Target, the ribosomal silencing factor RsfS from Actinomycetota: MPATEHATRLTLAAARAAADKKAEHLAAIDVSERLGLTDVFLLASGSNDRHVHAIVDAVDEAMHGAGVKRRTREGFADAHWVLVDYGDVVVHVLQNEDREFYSLERLWKDCPAVELPADLTQPDGPKEDEGGGREDAAS

Starting nanobody: QLQLVESGGGLVQAGGSMRLSCAASRNITRSVMGWHRQAPGKQRELVAMIIMSLPFYADSVKGRFTISRDNTKNTVYLQMNSLKVEDTAVYYCAADPLREEQTYWGQGTQVTVSS

Predicted starting complex, target first:
Amino acid sequence: MPATEHATRLTLAAARAAADKKAEHLAAIDVSERLGLTDVFLLASGSNDRHVHAIVDAVDEAMHGAGVKRRTREGFADAHWVLVDYGDVVVHVLQNEDREFYSLERLWKDCPAVELPADLTQPDGPKEDEGGGREDAAS
Amino acid sequence: QLQLVESGGGLVQAGGSMRLSCAASRNITRSVMGWHRQAPGKQRELVAMIIMSLPFYADSVKGRFTISRDNTKNTVYLQMNSLKVEDTAVYYCAADPLREEQTYWGQGTQVTVSS
Repeated sequence: MPATEHATRLTLAAARAAADKKAEHLAAIDVSERLGLTDVFLLASGSNDRHVHAIVDAVDEAMHGAGVKRRTREGFADAHWVLVDYGDVVVHVLQNEDREFYSLERLWKDCPAVELPADLTQPDGPKEDEGGGREDAAS
Repeated sequence: QLQLVESGGGLVQAGGSMRLSCAASRNITRSVMGWHRQAPGKQRELVAMIIMSLPFYADSVKGRFTISRDNTKNTVYLQMNSLKVEDTAVYYCAADPLREEQTYWGQGTQVTVSS
């Protein structure tokens, strides 16, 4: 069964939040036919620990604002691979170097992509403006 | 260079339980670990995977199987309860380490569920 409209809307909200923090390599994979409890994996990457933290925090704020409670968050302190479980959507944020050598998309290559707006999926993502302050209180 | 060795398979009656183990030759803390199975004449299919401590299951086994890991022992487990004849297959352990573009596979262990 394909991912629900609800899961798709949450995925877009999370992806927008990640893009607002200049996340790179945004991709969403409909895993609902392979996995029974999760509809979508959202993948994103950042350039360093602080960038990964900012992306994760922005996604978490957006999901909270959409009324979705975080179930678990793992890997945040290390910031090489952060996994955040929201139930229907699971978000993976990795550092760029880890993303290039670890291909979550390879594991799920037979699953359909969830289409993201083109301005979120460009190779460099939305162009980075000057600044880029941190919004992660935990780092 | 990552070796995976499955154990615990065998013959079990329908409704029974069985626990599979997968011993890894090096640290698996930063690896996606999983169990796949292949029944005769069918394609290999994902049964369960564990990403860090978060488990994921195929619909066909949800509620009956539990994947877990012990990173201090470099070991992954699959607890299989309420077994059905259709669970009969060779079960393979798989590892996908972070920063590698290779899936490592074990040689498999046979699970046979008799009616």

The site on RsfS spans a largely hydrophobic sheet (F41, W81, L83, V90) edged by acidic E74, a loop around L35 and G36, and a mostly helical stretch from E97 to W108. The nanobody's CDR2 mainly covers the sheet and loop, while CDR3 meets the helical stretch. Residues are numbered sequentially along each chain, without an antibody numbering scheme, and every substitution is in the binder.

All structures and outcomes here are computed predictions, with nothing measured in a lab.

## Candidate 1: positions 49 and 98

Q: Binder M49 rests on target W108, and binder L98 on target W81 and Y102. What do M49→V and L98→Y do?

A: Predicted binding is stronger, making this the current lead. V49 still meets target W108, while Y98 lies against target F101 and Y102 and hydrogen-bonds to target D98. Tyrosine's ring and hydroxyl plausibly suit this aromatic and acidic patch, though either substitution could be responsible.

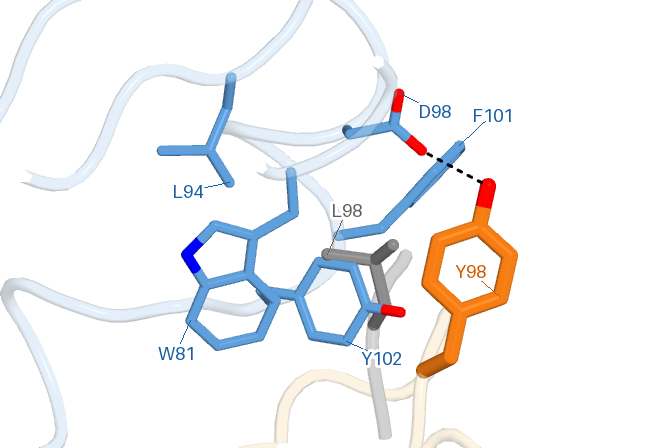
L98→Y near target W81, D98, F101 and Y102, with the old side chain gray, the new one orange and target residues blue. Only one of the repeated predictions is pictured each time, with dashes for its possible hydrogen bonds; some don't hold up in repeat predictions, and the text doesn't count them.

## Candidate 2: positions 32 and 57

Q: Binder V32 touches target W81 and L107, and binder Y57 shares a backbone hydrogen bond with target G36. How do V32→Y and Y57→V fare?

A: Computed binding goes down, so the current lead stays. V57 preserves the backbone bond, but Y32 leaves target W81, and binder T103 loses its hydrogen bond to target R106. Tyrosine may be too bulky at 32, although V57 could also contribute.

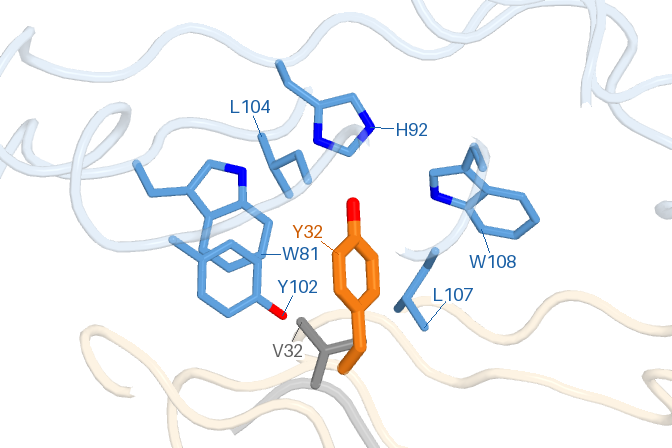
V32→Y near target W81, Y102 and L107.

## Candidate 3: positions 56 and 99

Q: Binder F56 sits among target L35, F41 and V90. Binder R99 lies against target F101, their backbones hydrogen-bonded. What follows from F56→I and R99→L?

A: The candidate is predicted to bind far worse and is dropped. I56 no longer reaches target V90, and L99 touches target F101 without the backbone bond. Either loss could matter.

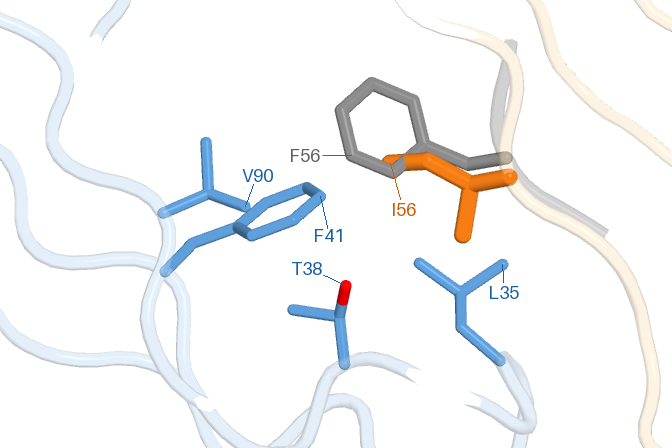
F56→I among target L35, T38, F41 and V90.

## Candidate 4: positions 53 and 56

Q: Binder S53 hydrogen-bonds to target E74 through both backbone and side chain. What if S53→K accompanies F56→I, beside target L35, F41 and V90?

A: Predicted binding is far weaker, and neither is kept. The binder cannot be placed reliably, so its contacts are unknown. F56→I is common to this and the previous setback, which casts suspicion on it without isolating it.

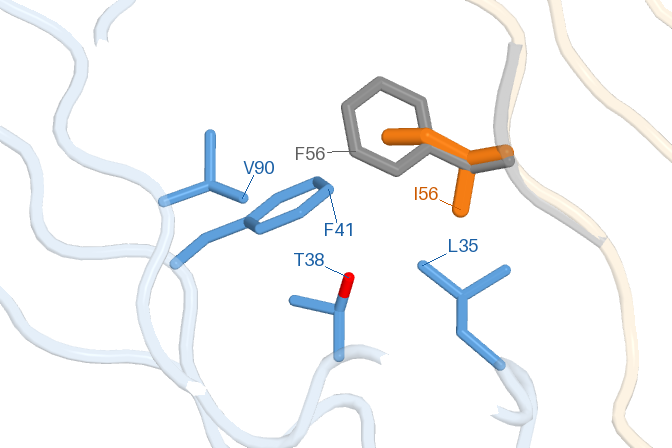
F56→I near target L35, F41 and V90, with the variant laid onto the earlier design's pose.

## Candidate 5: positions 51 and 101

Q: Binder I51 contacts target W81 and L83, while binder E101 only grazes target E100, S103 and R106. What about I51→P with E101→G?

A: The pair is predicted to destabilize the complex greatly and is discarded. No dependable arrangement emerges. Proline could distort the CDR2 backbone and glycine could loosen CDR3, but both ideas rest on general chemistry alone.

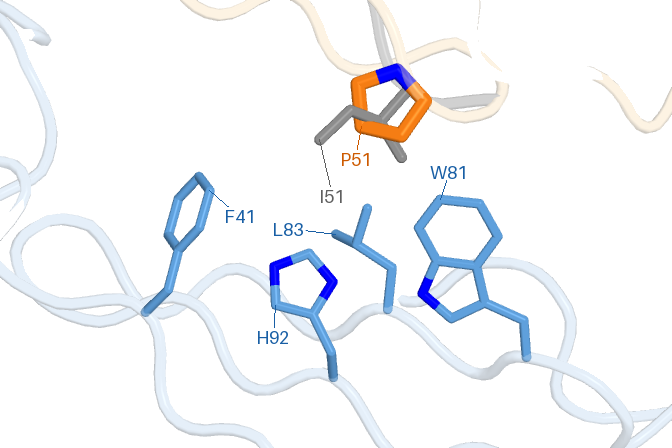
I51→P near target F41, W81, L83 and H92.

## Candidate 6: position 52

Q: Binder M52 lies across target E74, W81 and L83. What does M52→K do?

A: Computed binding goes up, and K52 joins the current lead. Lysine keeps those contacts and adds a hydrogen bond to the backbone of target W81. Its long carbon chain probably stands in for methionine, while its charged tip suits the neighborhood of acidic E74.

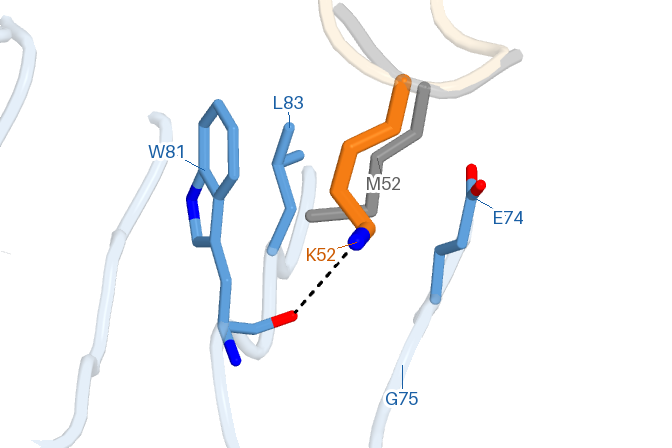
M52→K beside target E74, G75, W81 and L83.

## Candidate 7: positions 52 and 57

Q: Binder K52 now touches target E74, W81 and L83, and binder Y57 bonds to the backbone of target G36. How do K52→E and Y57→V compare?

A: This is a far poorer predicted binder, so the current lead holds. Its placement is too uncertain to read contacts. Repulsion between E52 and target E74 is plausible, but V57 may share the blame.

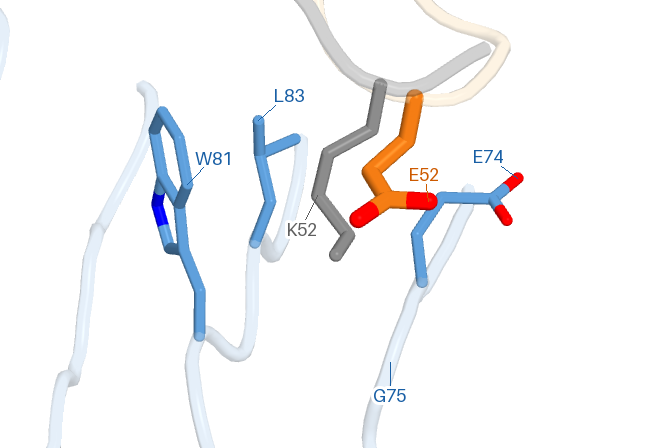
K52→E beside target E74, W81 and L83.

## Candidate 8: positions 49 and 99

Q: Binder V49 meets target W108, and binder R99 holds target F101. What happens with V49→K and R99→S?

A: Computed binding falls steeply, and both are set aside. There is no trustworthy structure to inspect. Burying a charge against tryptophan may be costly, and serine may be too short to cover target F101.

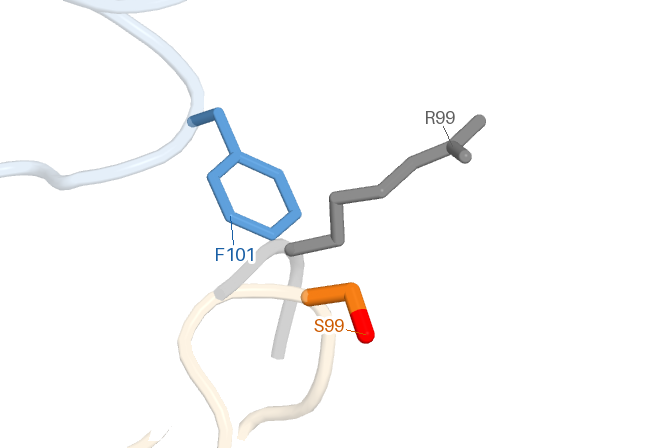
R99→S next to target F101.

## Candidate 9: positions 54 and 101

Q: Binder L54 touches target T72 and L83, while binder E101 skims target E100, S103 and R106. What do L54→V and E101→Q bring?

A: They are predicted to stabilize the complex, and both enter the current lead. V54 contacts target E74 and L83. Q101 hydrogen-bonds to the backbone of target E100 and, through its own backbone, to target R106. Removing a negative charge near E100 may help, though the two effects cannot be separated.

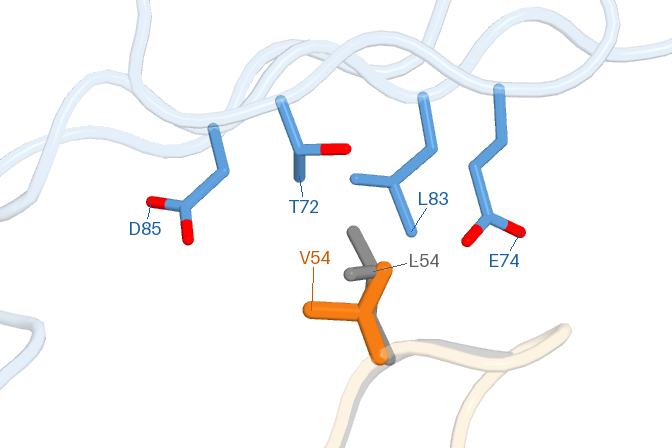
L54→V near target T72, E74, L83 and D85.

## Candidate 10: positions 99 and 101

Q: Binder R99 engages target F101, and binder Q101 bonds to target E100 and R106. What is the effect of R99→W with Q101→D?

A: Predicted binding is much weaker, leaving the current lead in place. W99 finds no lasting contact, D101 only brushes target R106, and binder Y98 loses its bond to target D98. Together, the substitutions appear to unsettle CDR3.

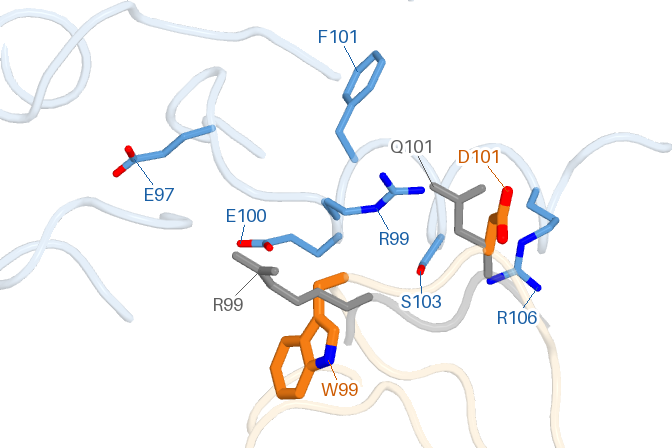
R99→W and Q101→D near target E100, F101, S103 and R106.

## Candidate 11: position 57

Q: Binder Y57 pairs its backbone with that of target G36. What does Y57→Q do?

A: Computed binding is essentially unchanged, and the current lead retains tyrosine. Q57 makes the same bond, probably because it does not involve the side chain.

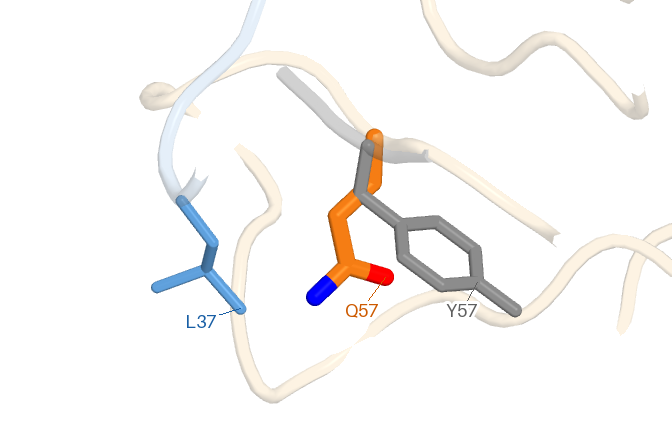
Y57→Q next to target L37.

## Candidate 12: position 56

Q: Binder F56 nestles against target L35, F41 and V90. How does F56→W fare?

A: It is predicted to bind far worse, so F56 stays. Tryptophan keeps those neighbors and adds target T38 and L83, but binder L46 loses touch with target W108. The larger ring may shift the whole binder, a reminder that extra contacts need not mean a better fit.

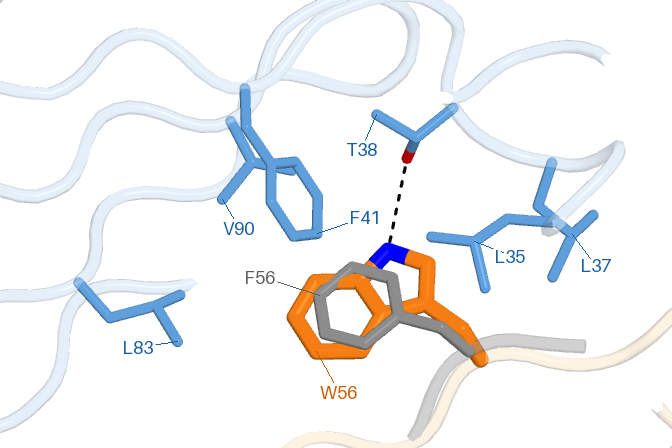
F56→W among target L35, T38, F41, L83 and V90.

## Candidate 13: positions 52 and 101

Q: Binder K52 bonds to the backbone of target W81, and binder Q101 to target E100 and R106. What comes of K52→F and Q101→E?

A: The result is a much poorer predicted binder and is not kept. F52 still touches target E74, W81 and L83, but both positions lose their hydrogen bonds, and binder S53 loses its backbone bond to target E74. The missing polar contacts are a likely cause.

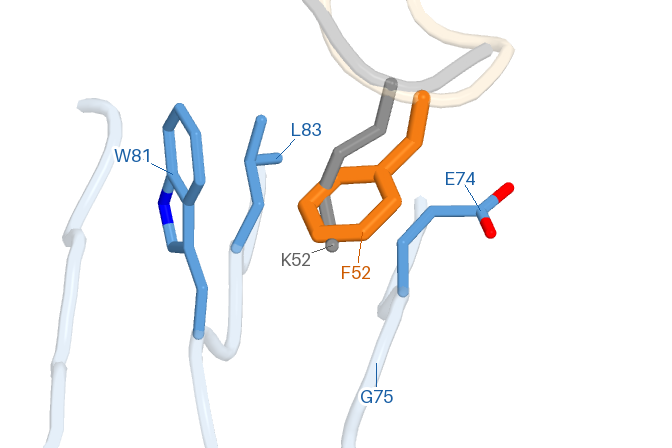
K52→F beside target E74, W81 and L83.

## Candidate 14: position 96

Q: Binder D96 forms a salt bridge with target R106 and touches target L107. What does D96→K do?

A: It is predicted to destabilize the complex severely, so D96 remains. K96 bonds to the backbones of target F101 and Y102, but the salt bridge disappears, as does binder T103's bond to target R106. The new bonds apparently cannot offset placing like charges together.

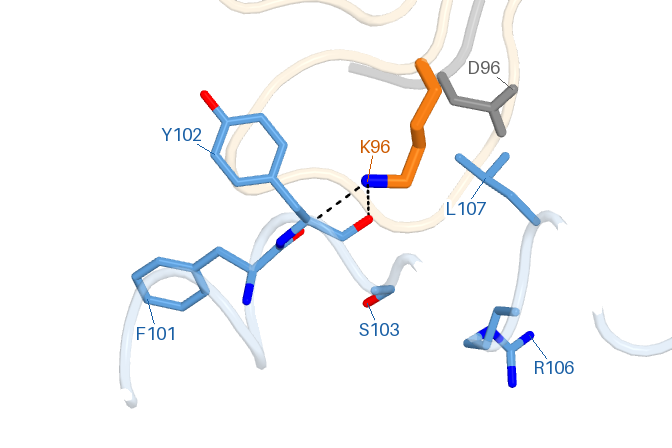
D96→K near target F101, Y102, R106 and L107.

## Candidate 15: position 99

Q: Binder R99 leans on target F101 and bonds to its backbone. What about R99→E alone?

A: Computed binding drops sharply, and R99 is retained. E99 has no stable partner, and binder Y98 loses its hold on target D98 and F101. The acidic target surface around E97 and D98 may repel glutamate, pulling the neighboring tyrosine away too.

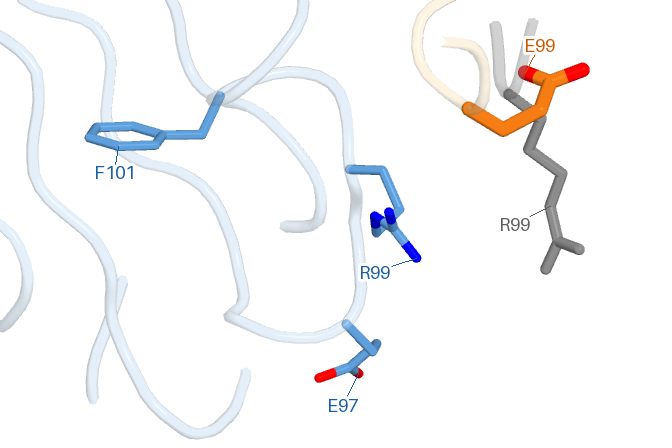
Binder R99→E near the target's E97, R99 and F101.

## What RsfS wants from a binder

The best design overall is candidate 9, which carries M49→V, M52→K, L54→V, L98→Y and E101→Q. It is predicted to bind far better than the start, with a confidently modelled interface.

Final sequence: QLQLVESGGGLVQAGGSMRLSCAASRNITRSVMGWHRQAPGKQRELVAVIIKSVPFYADSVKGRFTISRDNTKNTVYLQMNSLKVEDTAVYYCAADPYREQQTYWGQGTQVTVSS

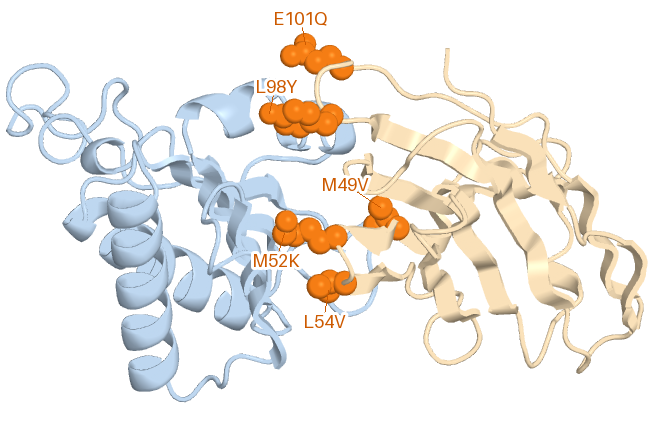
The whole final complex, with the target pale blue, the binder pale orange and side chains that differ from the start as orange spheres.

In CDR2, the predictions favor lysine at 52, which combines packing with a bond to the backbone of target W81, and phenylalanine at 56, against target L35, F41 and V90. In CDR3, they favor aspartate at 96 opposite target R106 and arginine at 99 on target F101. Single substitutions support each of these preferences. Binder position 57 works through its backbone and accepts either tyrosine or glutamine.

Paired substitutions give more tentative guidance. They point toward aliphatic side chains at binder positions 49, 51 and 54, serine at 53 for target E74, tyrosine at 98 for the aromatic patch, and neutral glutamine at 101 near target E100.

The predictions argue most clearly against reversing the binder's charges at 96 or 99 and enlarging 56 to tryptophan. Less directly, they disfavor isoleucine at 56 and acidic side chains at 52 or 101.